# Designing a minibinder against a Marinimicrobia L domain-like protein

## The starting design

The target is an L domain-like protein from a Marinimicrobia bacterium, and the sequence used here may be a single domain of it. The binder is a helical minibinder of 78 residues. All structures and binding outcomes described here are computed predictions, not measurements.

Target sequence: MLREITLWGKKFDIEKTQEIELSNINGFIPREIGLLENLIFLNLSRNNLEGEIPAELFKLKKINTINLSYNNLSGSIPKNLGELEKIISLNLQSNKIDGTIPQSIGNLKKLNYLNLSKNLITGNLPIEILKLKKIWYFNLSNNLLSGDVSPEIIDYFSRKRLPIQNLLNGNKIKINLA

Starting binder sequence: MSLEVKFKNREEIALFVNIIMNSKFGLGPKKLVLDFFEEADGSDEEEEIFNKNLKKKAKDPKVGKYLEELIKELEKLR

Folding the sequences together gives this model.
Amino acid sequence: MLREITLWGKKFDIEKTQEIELSNINGFIPREIGLLENLIFLNLSRNNLEGEIPAELFKLKKINTINLSYNNLSGSIPKNLGELEKIISLNLQSNKIDGTIPQSIGNLKKLNYLNLSKNLITGNLPIEILKLKKIWYFNLSNNLLSGDVSPEIIDYFSRKRLPIQNLLNGNKIKINLA
Amino acid sequence: MSLEVKFKNREEIALFVNIIMNSKFGLGPKKLVLDFFEEADGSDEEEEIFNKNLKKKAKDPKVGKYLEELIKELEKLR
């Protein structure tokens, strides 16, 4: 029976670890992070992490906070994003993340805070964003997002009191008012 | 900490939330944001909820110290 794992040279008890906050680390996020089934809070912001976000991180059923901002993470957002049933706050700001926003984002019923700004994310804003009933803060600025924003999305931002500038600024998105 | 700051609207809270979530400080201040999101319902009362939670969290010496530093960061923007 494995009782501990080592991540970034530090030991973590698999059953007892609920919160991780680390600084001055480098390398990548190991897939073994997914073994910490009781993890609730992960803050690895402002480190020198690189490589891709492992899909195993998004299998953590109890996690409500993921902050990976201000690193050098790359690759796409794992498609199993929608499996984060309890996620409240997701911050991936200021990385090198690319690819598209997974449609499964609409499954995140508790999501209040989403910051994907300052990355290399492409494609259109998925219409599934309309399923986010609890969203309070939403920032996708400074990416490579494209396409036209539908009237339904514009209305959604207005009704949710979300600044549309957090979608439009620094992207390739056009608003078709016709 | 004697809490003298009250947030009057969502824009002020959003600035502070952004400062908190991007800070190098630990779990205490970030838990303020998480607790707020558990209680917020999108109504016009959310500012009152945030201010209540801020005052409560500021009484914890560890969290209060970090909140004071983060409020100083916010005051530079106001």

The binder lays its first two helices across the target's strands and neighboring loops. At one end, binder residues R10, I13, A14, V17, F36 and F37 gather around the target's W136, while E46 and E47 of binder helix 3 form salt bridges with the target's R161. In the middle, binder M21 rests on target Y113 and binder N22 sits among polar side chains. At the other end, binder L27 and K30 lie against the target's F41 and E21.

Each variant carries one mutation in the binder and is compared with the current lead, the best design up to that point. The starting design is the first lead.

## Helices 1 and 2 on the target's face

With I19→L, predicted binding is far worse than that of the current lead. I19 in binder helix 1 has no steady contact with the target, yet the leucine variant cannot be placed with confidence, so the contacts do not explain the result. Moving the side chain's branch point may disturb the binder's own packing.

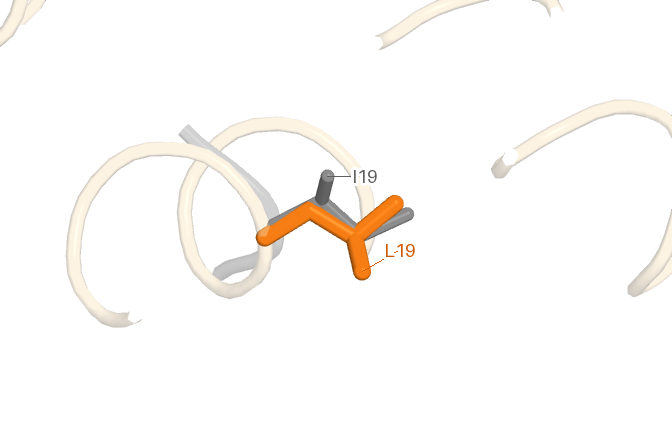
I19→L laid onto the lead's pose, with the old side chain gray and the new one orange; target residues, blue in these close-ups, are too distant to appear here. Dashes in these pictures mark polar contacts in a single prediction; the discussion ignores those that don't recur across predictions.

The mutation F37→Q is predicted to be strongly destabilizing for binding. In the lead, this ring on binder helix 2 packs against the target's I88, N112, Y113 and W136. With glutamine, no reliable pose emerges. A flexible polar amide is probably a poor substitute for a broad nonpolar ring in such greasy, aromatic surroundings.

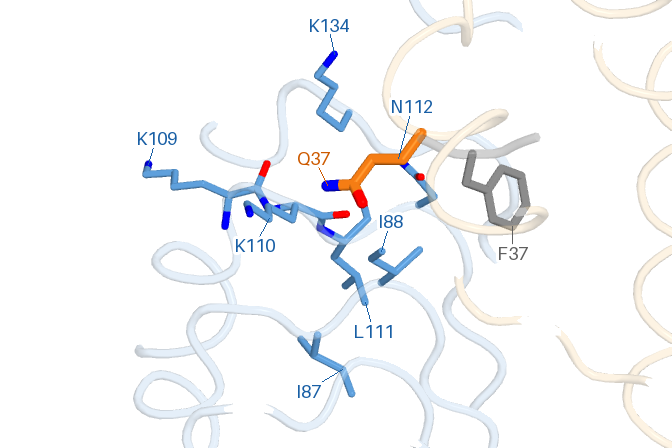
F37→Q overlaid on the lead's pose, with target residues including I88, N112 and K134.

For the binder carrying N22→Y, modelled association is heavily disfavored relative to the current lead. N22, on binder helix 1, hydrogen bonds to the target's N91 and Q93, leans on Y70 and uses its backbone to bond to R46. The tyrosine variant has no dependable placement, perhaps because the ring is too large for a polar site that accommodates a short amide.

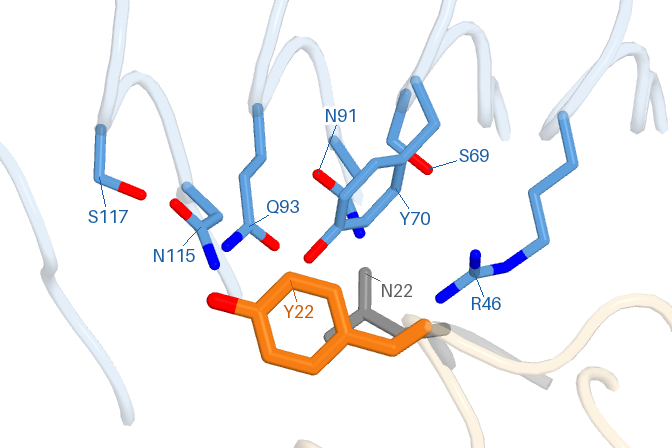
N22→Y on the lead's pose, near target R46, Y70, N91 and Q93.

Incorporating N22→Q is expected to reduce affinity sharply. Glutamine keeps the amide but carries it one carbon farther out, and the binder's position again becomes uncertain. This suggests that the hydrogen bonds to target N91 and Q93 depend on reach as well as chemistry.

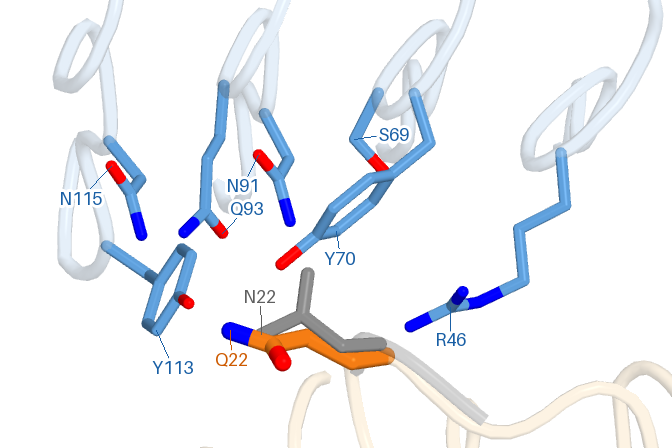
N22→Q superimposed on the lead's pose, among target S69, Y70, N91 and Q93.

After L27→Y, predicted binding is better than that of the current lead. The leucine, on binder helix 2, packs against the target's E19 and F41 and has a backbone hydrogen bond to E21. Tyrosine keeps the packing partners and loses that bond. The gain may come from a broader, flatter side chain covering F41 and the stem of E19 more fully. This variant becomes the lead, and Y27 is carried forward.

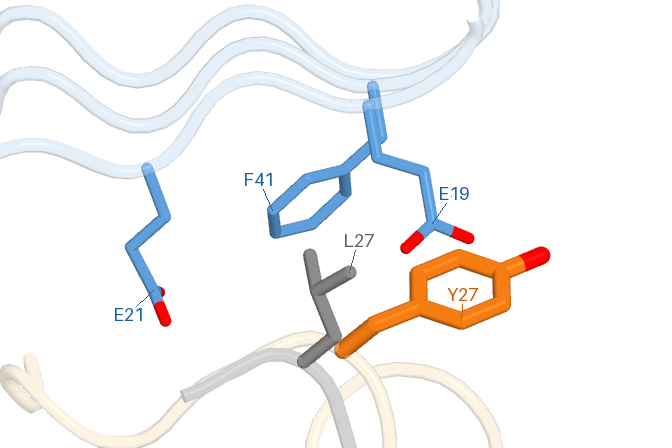
L27→Y beside target E19, E21 and F41.

The computed effect of N22→S on binding is strongly destabilizing. Serine still hydrogen bonds to the target's N91, but the contacts with R46, Y70 and Q93 disappear. It seems too short to span the site, where glutamine and tyrosine seem too long, so asparagine stays.

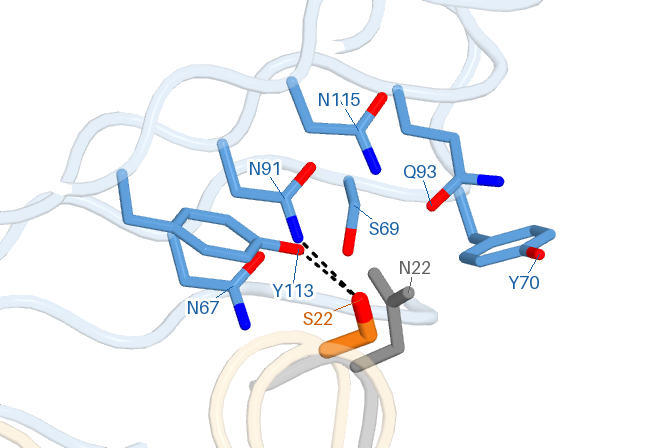
N22→S with target S69, Y70, N91 and Q93 around it.

## The connecting loop, helix 1 and helix 3

With F25→P, association is predicted to be much less favorable than for the current lead. F25 lies in the binder loop between helices 1 and 2 and only grazes the target's E21 and N43. Those faint contacts hardly explain why the proline variant finds no convincing pose. Proline restricts the backbone and removes its amide hydrogen, which may distort the loop.

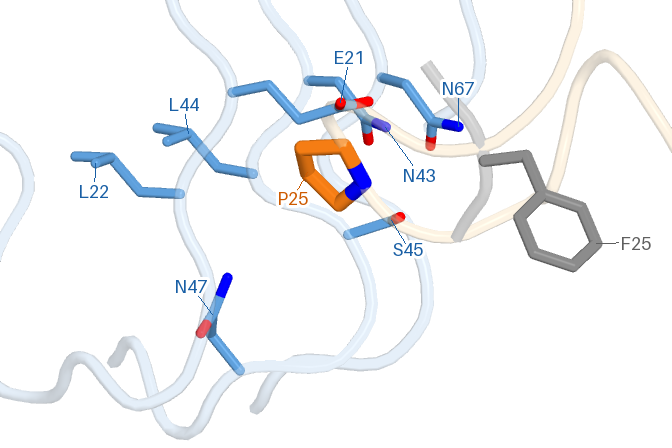
F25→P laid onto the lead's pose, near target E21, L22, N43 and S45.

Introducing M21→L is predicted to cause a large drop in affinity. M21 of binder helix 1 packs on the target's Y113, and its backbone hydrogen bonds to N67. Leucine is also hydrophobic, but gives no trustworthy model of the complex. Its shorter, branched shape may not settle against the ring as the slender methionine does.

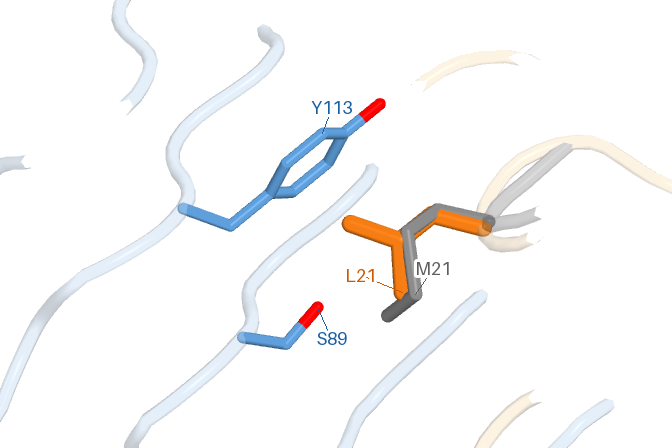
M21→L overlaid on the lead's pose, next to target S89 and Y113.

Modelled binding after R10→W is far worse than that of the current lead. R10, on binder helix 1, packs against the target's W136 and R161 and hydrogen bonds to the backbone of W136 and K160. Tryptophan removes a positive charge close to target R161, which might seem helpful, but leaves the pose unresolved. The arginine's reach and hydrogen bonds probably outweigh the repulsion.

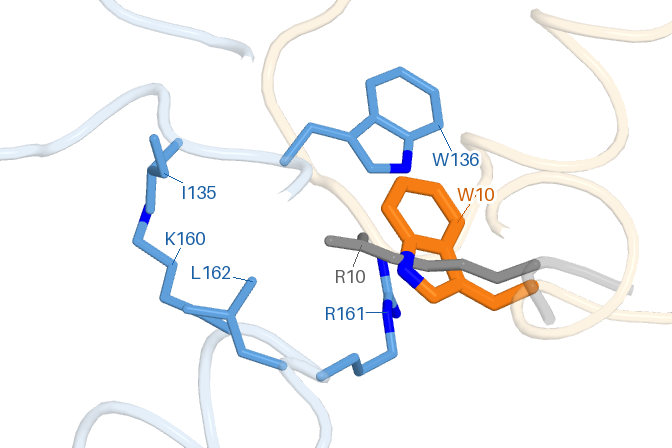
R10→W near target W136, K160, R161 and L162.

The mutation E46→M is predicted to destabilize binding. E46 on binder helix 3 hydrogen bonds to the target's W136 and forms a salt bridge with R161, whereas methionine only packs on W136. Binder K30 regains a salt bridge with target E21, but binder V17, N18 and M21 lose their packing on target W136, Y137 and Y113, respectively. The acid appears to secure this end of the interface in a way that nonpolar contact cannot.

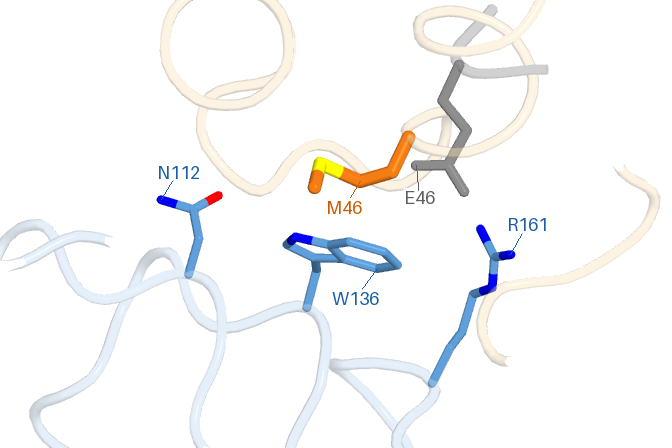
E46→M with target N112, W136 and R161.

For the binder carrying M21→K, computed association is strongly disfavored relative to the current lead. Lysine is unbranched like methionine, yet no clear binding position is found. It would bring a charged tip to where methionine lies against target Y113, and partly burying that charge is likely to be costly.

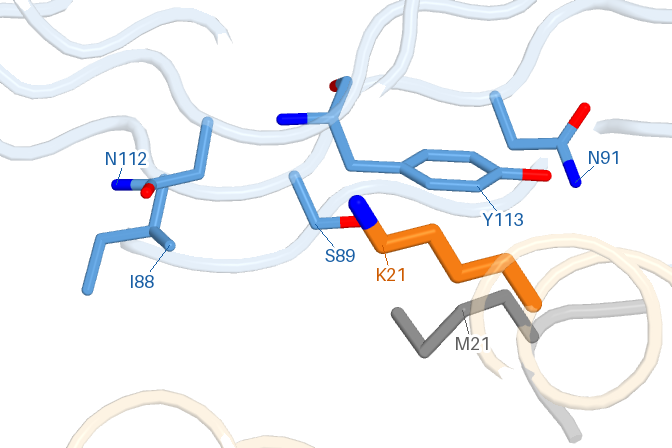
M21→K on the lead's pose, surrounded by target I88, S89, N91, N112 and Y113.

Incorporating M21→H is expected to lower affinity greatly. A rigid, polar ring replaces the methionine on target Y113, and the placement is again unreliable. Leucine, lysine and histidine could all offer the same backbone hydrogen bond to target N67, so the site seems to need a side chain that is long, flexible and nonpolar at once.

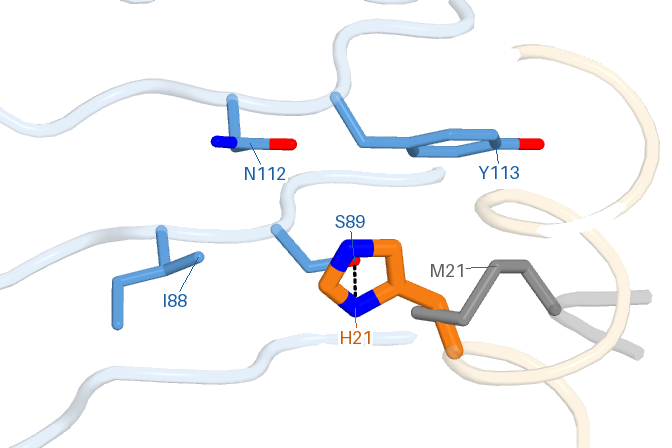
M21→H close to target I88, S89, N112 and Y113.

After F25→M, predicted binding is on par with that of the current lead. Methionine merely brushes the target's E21. Nearby, binder S23 gains a backbone hydrogen bond to target N43, and binder K24 packs on target E21 and bonds to the backbone of L22. Meanwhile, binder N18 loses its hydrogen bond to target N115, and binder N22 loses its bonds to target R46 and Q93. The ring at position 25 thus looks dispensable, which fits a backbone explanation for the proline result. The lead keeps F25.

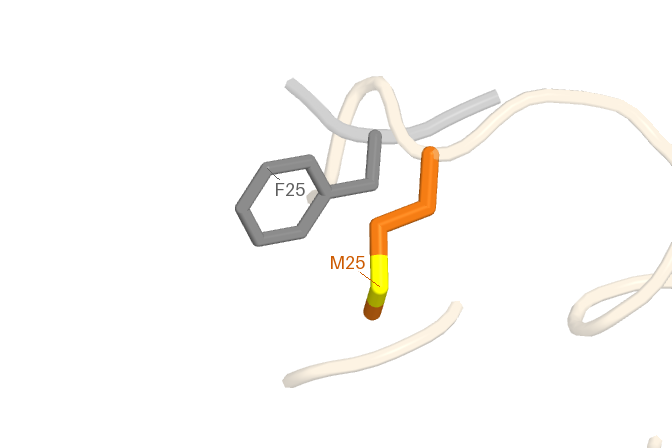
F25→M, with no target residue near enough to be drawn.

## Helix 2 along the strands

The mutation K30→N is predicted to be strongly stabilizing for binding. In the current lead, K30 of binder helix 2 only packs on the target's F41, without the salt bridge to E21 seen at the start. Asparagine keeps the F41 contact and adds packing and a hydrogen bond with target T65. A neutral hydrogen-bonding group probably suits this uncharged patch better than an unpaired charge.

Binder S23 and K24 also gain the contacts seen with F25→M, while the bonds from binder N18 to target N115 and binder N22 to target Q93 are lost. Similar shifts brought no predicted benefit in that variant, so position 30 itself is the likelier source of the gain. This variant is the new lead, carrying Y27 and N30.

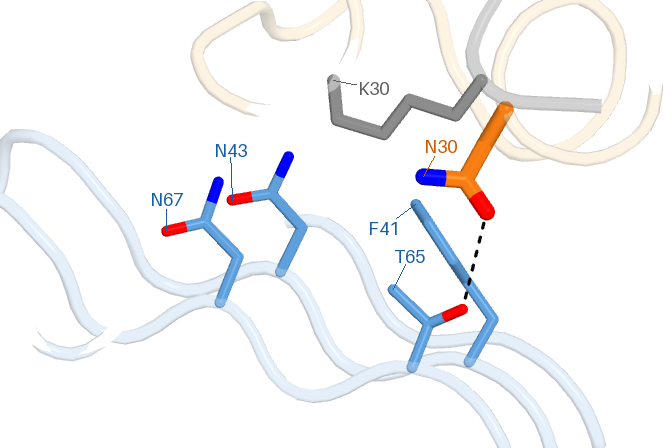
K30→N facing target F41, N43, T65 and N67.

For the binder carrying N30→Y, modelled association is favored over the current lead. Tyrosine still packs on the target's F41 and T65, but trades the hydrogen bond to T65 for bonds to N43 and N67. Binder K24 also comes to rest on target R46. The ring plausibly offers more packing surface while carrying a polar hydroxyl out to the target's asparagines. The lead now has Y27 and Y30.

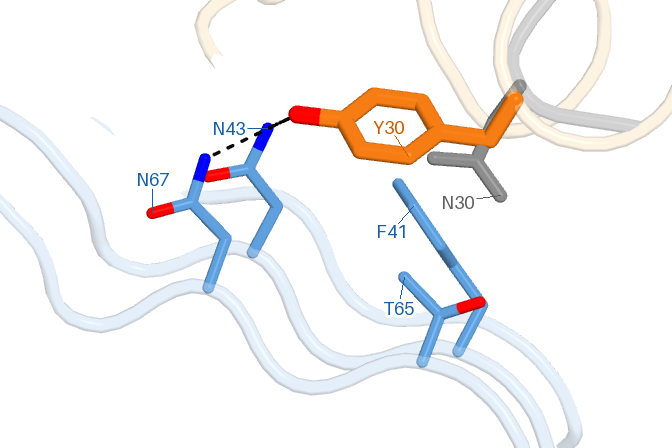
N30→Y against target F41, N43, T65 and N67.

Incorporating Y27→R is expected to leave affinity about unchanged. In this lead, binder Y27 packs on the target's E19, I40 and F41 and hydrogen bonds to N64. Arginine preserves the packing and exchanges the hydrogen bond for a salt bridge with E19. Binder N18 also regains its bond to target N115, and binder K24 packs on target S45. Either long side chain seems able to cover this patch and find a polar partner. Y27 is retained.

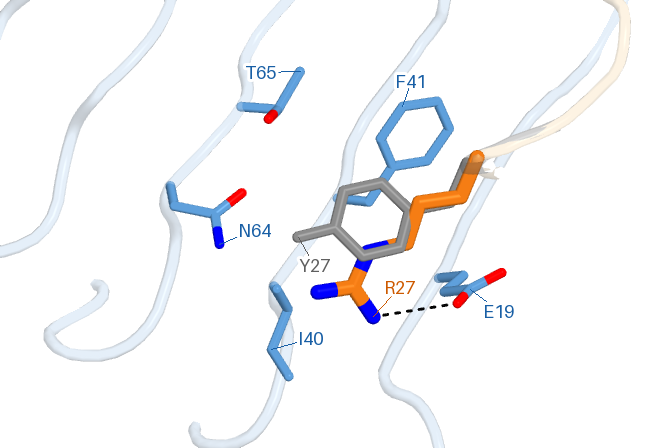
Y27→R with target E19, I40, F41, N64 and T65.

With F37→V, predicted binding is far worse than that of the current lead. Here the phenylalanine packs on the target's N112, Y113 and W136, while valine reaches only W136. Binder F36 loses its contact with W136 too, and binder K24 leaves target N43 and R46. A hydrogen bond from binder N18 to target Y137 and a salt bridge from binder E47 to target R161 do not compensate. Taken with F37→Q, this suggests that the site needs bulk as well as nonpolar character, and F37 stays.

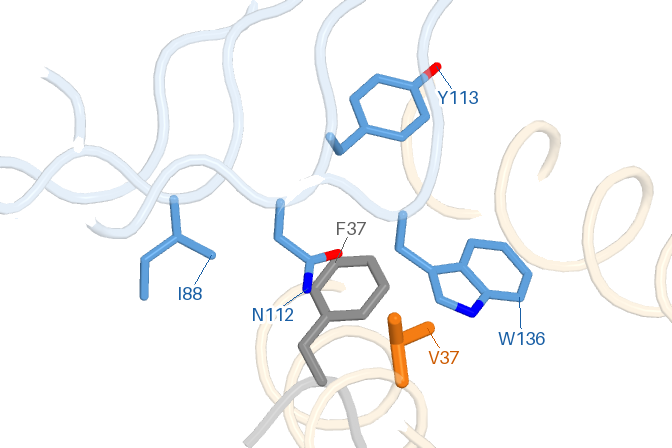
F37→V beside target I88, N112, Y113 and W136.

## The final complex

The best design overall differs from the start by L27→Y/K30→Y, with position 30 reached by way of asparagine. It is predicted to bind far better than the starting design, and its interface is modelled with confidence.

Final binder sequence: MSLEVKFKNREEIALFVNIIMNSKFGYGPYKLVLDFFEEADGSDEEEEIFNKNLKKKAKDPKVGKYLEELIKELEKLR

Both tyrosines pack on the target's F41. The binder loop beside them contacts target E21, N43 and R46, and binder D41 forms a salt bridge with target K134.

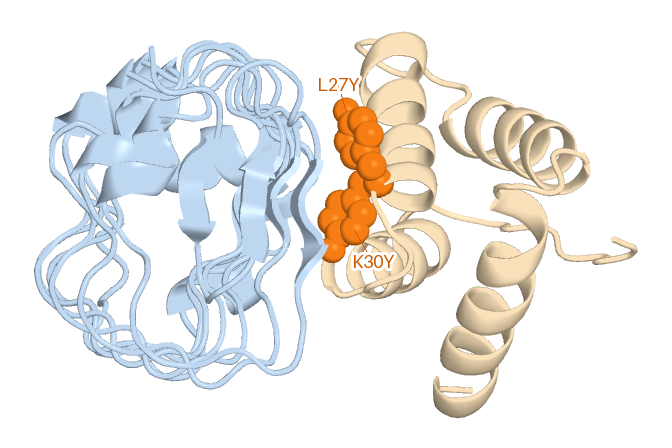
The whole final complex, with the target pale blue, the binder pale orange and the side chains changed by L27→Y/K30→Y as orange spheres.

## What the target wants from a binder

Around the target's W136 and Y113, the predictions favor close nonpolar packing, with a large aromatic ring at binder position 37 and a flexible methionine at 21. Binder I13, A14, V17 and F36 complete this patch, though they are untested. At its edge, the models prefer arginine at binder position 10 to bond with the target's backbone, and glutamate at 46 to pair with target R161. The polar site at target N91 favors asparagine at binder position 22.

Near the target's F41, the predictions favor side chains that both pack and make a polar contact: tyrosine or arginine at binder position 27, and an uncharged hydrogen bonder at 30, with tyrosine ahead of asparagine and both ahead of lysine.

The models argue against resizing binder N22, making F37 smaller or polar, replacing M21 with a branched or polar residue, and trading R10 or E46 for a hydrophobic one. They also disfavor leucine at binder position 19 and proline at 25, even though the original side chains there have little contact with the target.